# A helical minibinder against a Bacillales ferredoxin

Our starting design was an 85-residue minibinder that sat with its first and third helices against a ferredoxin from Bacillales.

The target: MAKYTWVDQETCIACGACGETAPDIFDYDEEGISYVILDNNSGECQVPEEFEDDLEDAHDGCPTSSIKVSEEPFGKAEKAS

The starting binder: NNHNHNHRRRRYRVEILISSKLKEMHETGLAYVKKDKELVVEIFEMMFEEAMREIEEAMRENGVVISKGMIRRIYEKLLELVLRQ

Helix 1 ran from the target's helical E20 to its loop residues P63 and T64, while helix 3 lay along the target loop carrying T11, I13 and C15. Every structure and binding outcome here was computed, and none was measured. Each mutant was compared with the parent sequence, meaning the best design up to that point.

## The two helices and the target's loops

We begin with R8→K and L22→V, both in helix 1. R8 had formed a salt bridge with target E20, and L22 had rested on target P63. The predicted effect on affinity was strongly detrimental. No reliable bound arrangement emerged, so although both side chains became shorter, the contacts could not tell us which mattered.

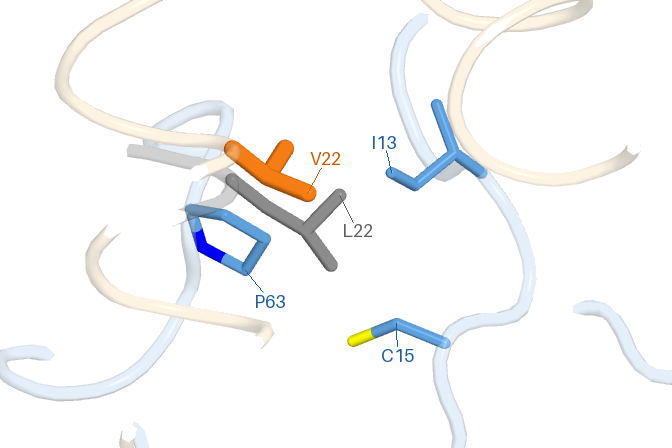
L22→V near target I13, C15 and P63, with the old side chain gray, the new one orange and target residues blue. In every panel, a dashed line is a polar contact in that particular model; the text goes by what most predictions agree on, which may be fewer bonds.

The next mutant paired E15→A with L81→E. E15 had sat near the like-charged target E20, while L81 in helix 3 had covered target T11 and T64. Taken together, the mutations appeared in the prediction to disfavor binding heavily. The binder's placement became uncertain; perhaps burying a carboxylate against the threonines cost more than any relief from repulsion.

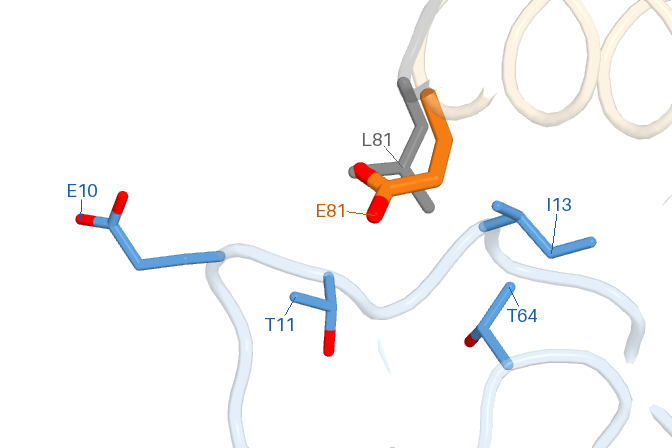
L81→E beside target E10, T11, I13 and T64.

Now consider K77→M and L78→V, helix 3 neighbors that had both leaned on target I13. When these were introduced, modelled binding weakened sharply. There was no dependable complex to inspect, but valine may have been too short to replace leucine.

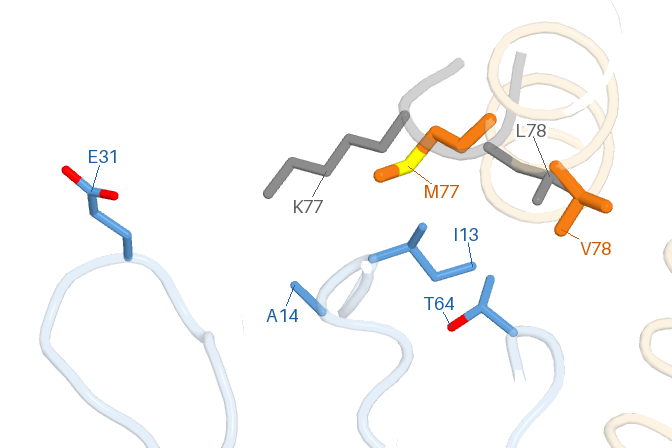
K77→M and L78→V around target I13, A14 and E31.

In helix 1 came K23→Y with H26→N. K23 had hydrogen-bonded to the target backbone at D60 and touched P63; H26 had bonded to the target backbone at P63 and touched T64. The predicted consequence was greatly weakened binding. The binder had no clear position, plausibly because both backbone bonds depended on side-chain reach and geometry.

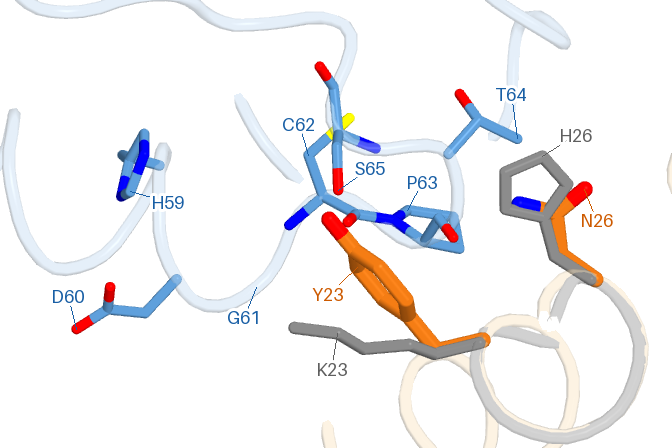
K23→Y and H26→N, laid onto the parent's pose, near target D60, P63 and T64.

Another mutant replaced the same two partners of target I13 in helix 3, this time with K77→R and L78→F. Relative to the parent sequence, the computed interaction was far weaker. No trustworthy pose resulted. Arginine preserved the charge, making the bulky ring the likelier culprit, though the mutations were not separated.

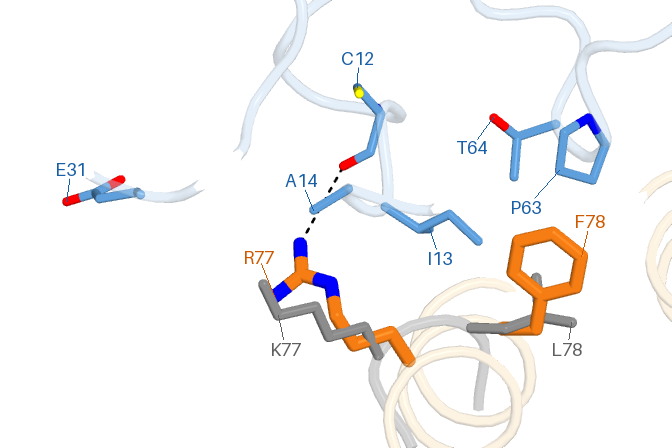
K77→R and L78→F near target I13, E31 and T64.

Then came Y12→L in helix 1 with I74→S in helix 3. Y12 had only grazed target T21 and D57, while I74 had pressed against target I13 and C15. As a result of the pair, predicted affinity increased, and both were carried forward. S74 hydrogen-bonded to the target backbone at I13 and A14 and still touched C15. Elsewhere, binder R11 gained a salt bridge to target E20, and binder L22 reached target I13. Smaller side chains may have let the helices settle closer.

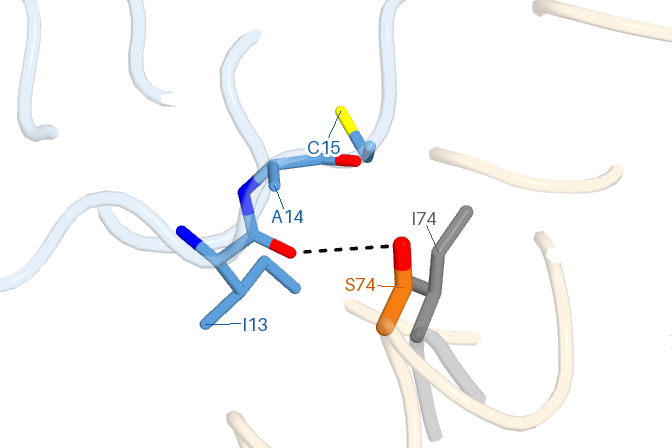
I74→S against target I13, A14 and C15.

## Helix 3 and its surroundings

On this new parent sequence came L78→I and R84→Y. L78 had contacted target I13, and R84 had merely brushed target E10. The expected effect on affinity was severely detrimental. The complex could not be placed with confidence. Isoleucine matches leucine in size but branches nearer the backbone, so shape may have mattered at position 78.

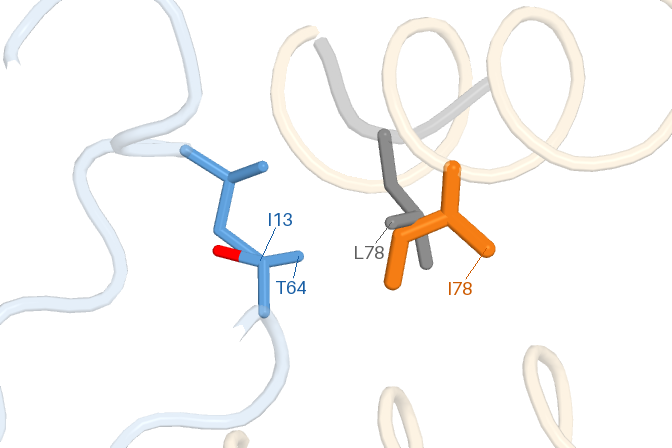
L78→I beside target I13 and T64.

Next, E15→D accompanied L81→Y. E15 had lain against target E20, and L81 against target T11 and T64. Jointly, these appeared to disfavor modelled binding strongly. Without a reliable structure, we can only note that aspartate kept the negative charge and tyrosine may have crowded the threonines.

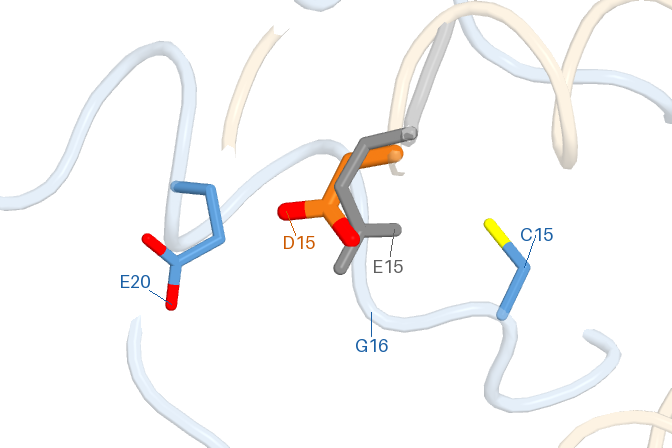
E15→D near target C15, G16 and E20.

What about K77→E with L78→I? Both original residues had touched target I13, and K77 also target A14. With these introduced, binding was predicted to weaken greatly. No convincing pose remained. Glutamate may have been repelled by nearby target E31, but every mutant that replaced L78 had fared this badly, whatever accompanied it.

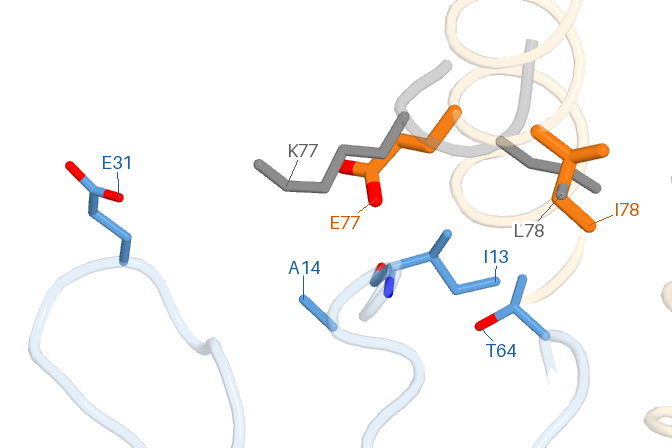
K77→E and L78→I near target I13, A14 and E31.

The following mutant combined S74→A and K77→R. S74 had bonded to the backbone of target I13 and A14, the same residues K77 rested on. The computed consequence was strengthened binding, and this became the parent sequence. A74 nestled against target I13 and C15, and binder M70 also reached target C15. R77 stayed on target I13 while adding a salt bridge and a backbone hydrogen bond to target E31. Serine's hydrogen bonds thus seemed dispensable, and arginine's earlier showing may have reflected L78→F.

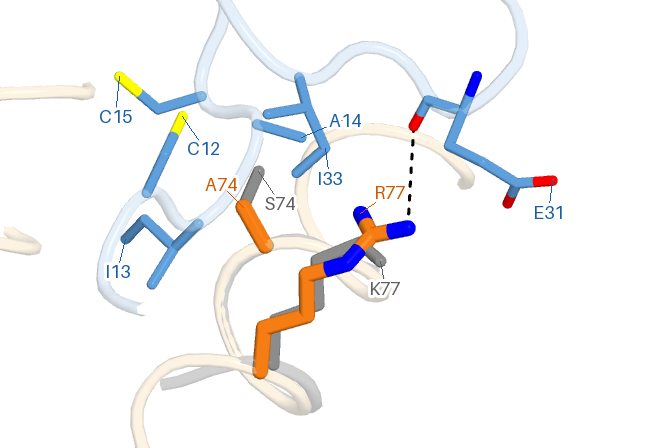
S74→A and K77→R with target I13, C15 and E31.

## Along helix 1

We turn to R11→K and H26→V. R11 had paired with target E20, and H26 had held the target at P63 and T64. Relative to the parent sequence, the predicted interaction was much weaker. K11 kept the salt bridge, but V26 lost the backbone bond and scarcely reached the loop. Binder L81 left target T64, and binder S19 traded target P63 for a backbone bond to target G61. That pointed toward position 26, without isolating it.

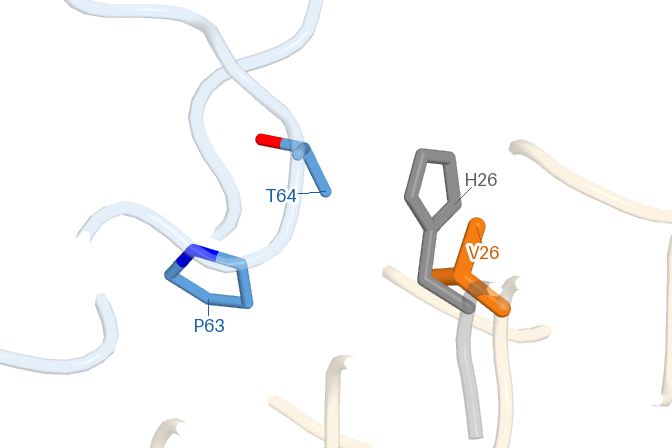
H26→V beside target P63 and T64.

Nearer the start of the helix came R8→V and L12→V. In this parent, R8 had bonded to the backbone of target E20 and touched target P23, while L12 had covered target E20 and T21. As a result of these mutations, computed affinity decreased. V8 made no lasting contact and V12 only skimmed target E20, suggesting insufficient reach. Binder A74 also lost target I13, though binder R77 gained target A14.

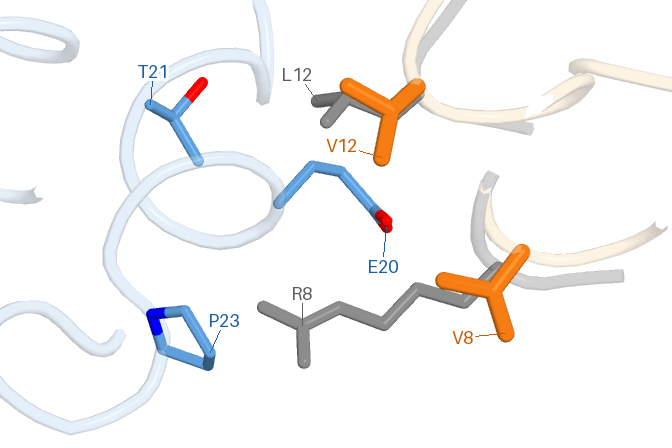
R8→V and L12→V near target E20, T21 and P23.

R8→L with H26→M replaced two residues that had bonded to the target backbone, at E20 and P63 respectively. The predicted effect on affinity was detrimental. L8 found no consistent partner, and M26 retained only the packing against target T64. Neither side chain could donate a hydrogen bond, which probably contributed.

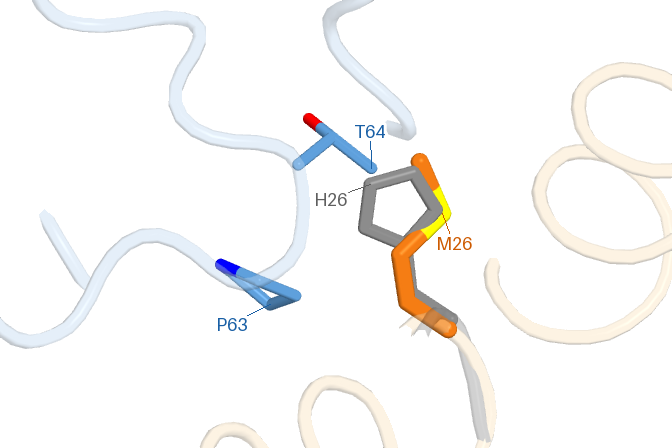
H26→M beside target P63 and T64.

Then K23→Y was paired with L81→S. K23 had engaged target D60 and P63, and L81 target T11 and T64. Taken as a pair, they appeared to disfavor predicted binding markedly. The binding mode was unresolved; losing lysine's hydrogen bond, leucine's nonpolar surface, or both could have been responsible.

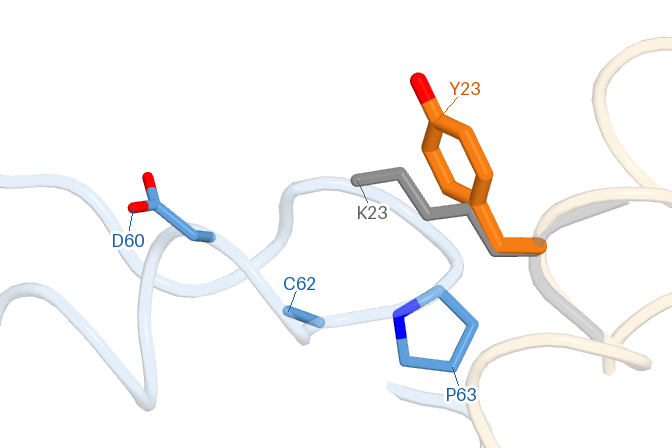
K23→Y, laid onto the parent's pose, near target D60, C62 and P63.

Midway along the helix came E15→M and S19→A. E15 had rested against target E20, and S19 against target P63. When these were introduced, modelled binding improved greatly, and both entered the parent sequence. M15 lay across target G16 and E20, while A19 kept the proline contact. Methionine plausibly replaced charge repulsion with packing, and alanine suits both a helix and a nonpolar ring, but their shares could not be separated.

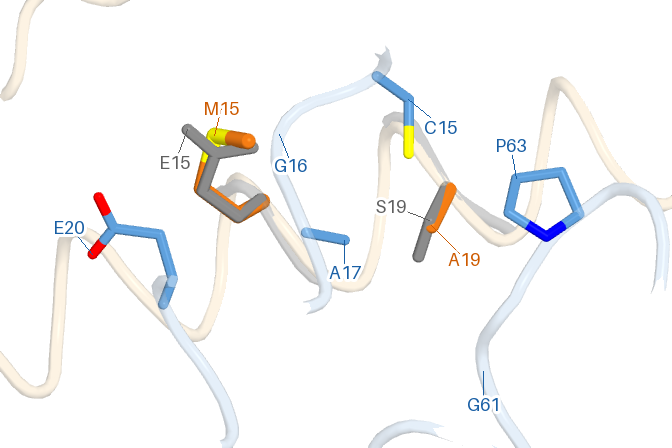
E15→M and S19→A with target G16, E20 and P63.

## Around the target's glutamates

Consider next R11→M and R77→I. These arginines had formed salt bridges with target E20 and E31, respectively. The expected consequence was weakened binding. M11 made no stable contact, and I77 kept only target I13, suggesting that at least one charge pair had been useful.

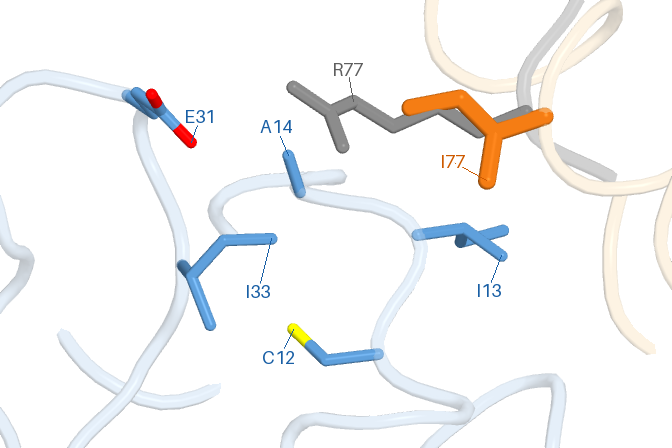
R77→I near target I13, E31 and I33.

In helix 3, A74→Q came with R77→V. A74 had fitted against target I13 and C15, and R77 had spanned target I13 and E31. Relative to the parent sequence, the modelled interaction was far weaker. Q74 bonded to the backbone of target A14 and touched target A14 and C15, while V77 kept only target I13. Binder R11 lost its salt bridge, and binder M70 and L78 lost their packing. Glutamine may have wedged the surfaces apart, compounding the loss of arginine.

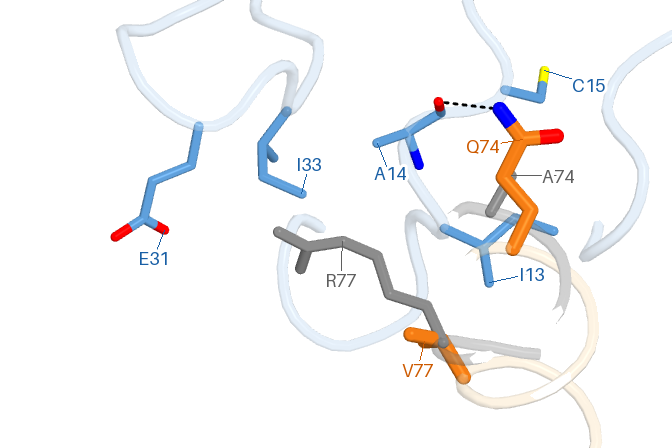
A74→Q and R77→V near target I13, A14, C15 and E31.

## The whole interface

The best design carried Y12→L, E15→M, S19→A, I74→A (by way of serine) and K77→R. It was predicted to bind far better than the start, with a confidently modelled interface.

Its sequence: NNHNHNHRRRRLRVMILIASKLKEMHETGLAYVKKDKELVVEIFEMMFEEAMREIEEAMRENGVVISKGMIRRAYERLLELVLRQ

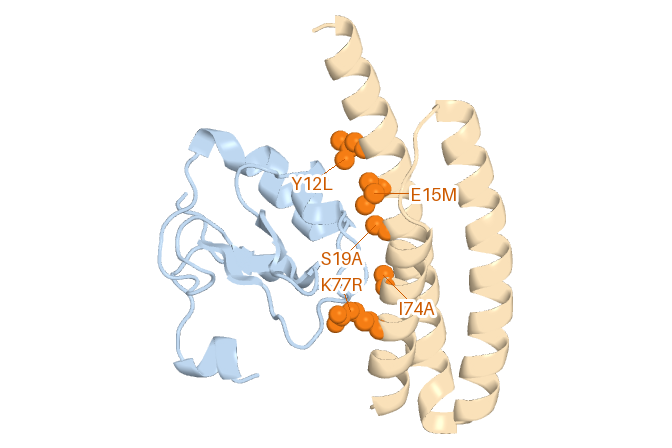
The final complex, with the target pale blue, the binder pale orange and side chains that differ from the start as orange spheres.

So what did this target want? On helix 1, the predictions favored a positive R11 facing target E20, with nonpolar L12 and M15 packed alongside. They favored small A19 and hydrophobic L22 against target P63, and hydrogen-bond donors, K23 and H26, reaching the target backbone at D60 and P63.

On helix 3, they favored a small residue at 74 and M70 beside target C15, an arginine at 77 spanning target I13 and E31, and leucines at 78 and 81 covering target I13, T11 and T64.

They disfavored an acid at binder position 15, bulk at 74, replacing L78 or L81, and giving up the salt bridges or the backbone bonds from K23 and H26. Because mutations always came in pairs, each of these preferences remains an inference.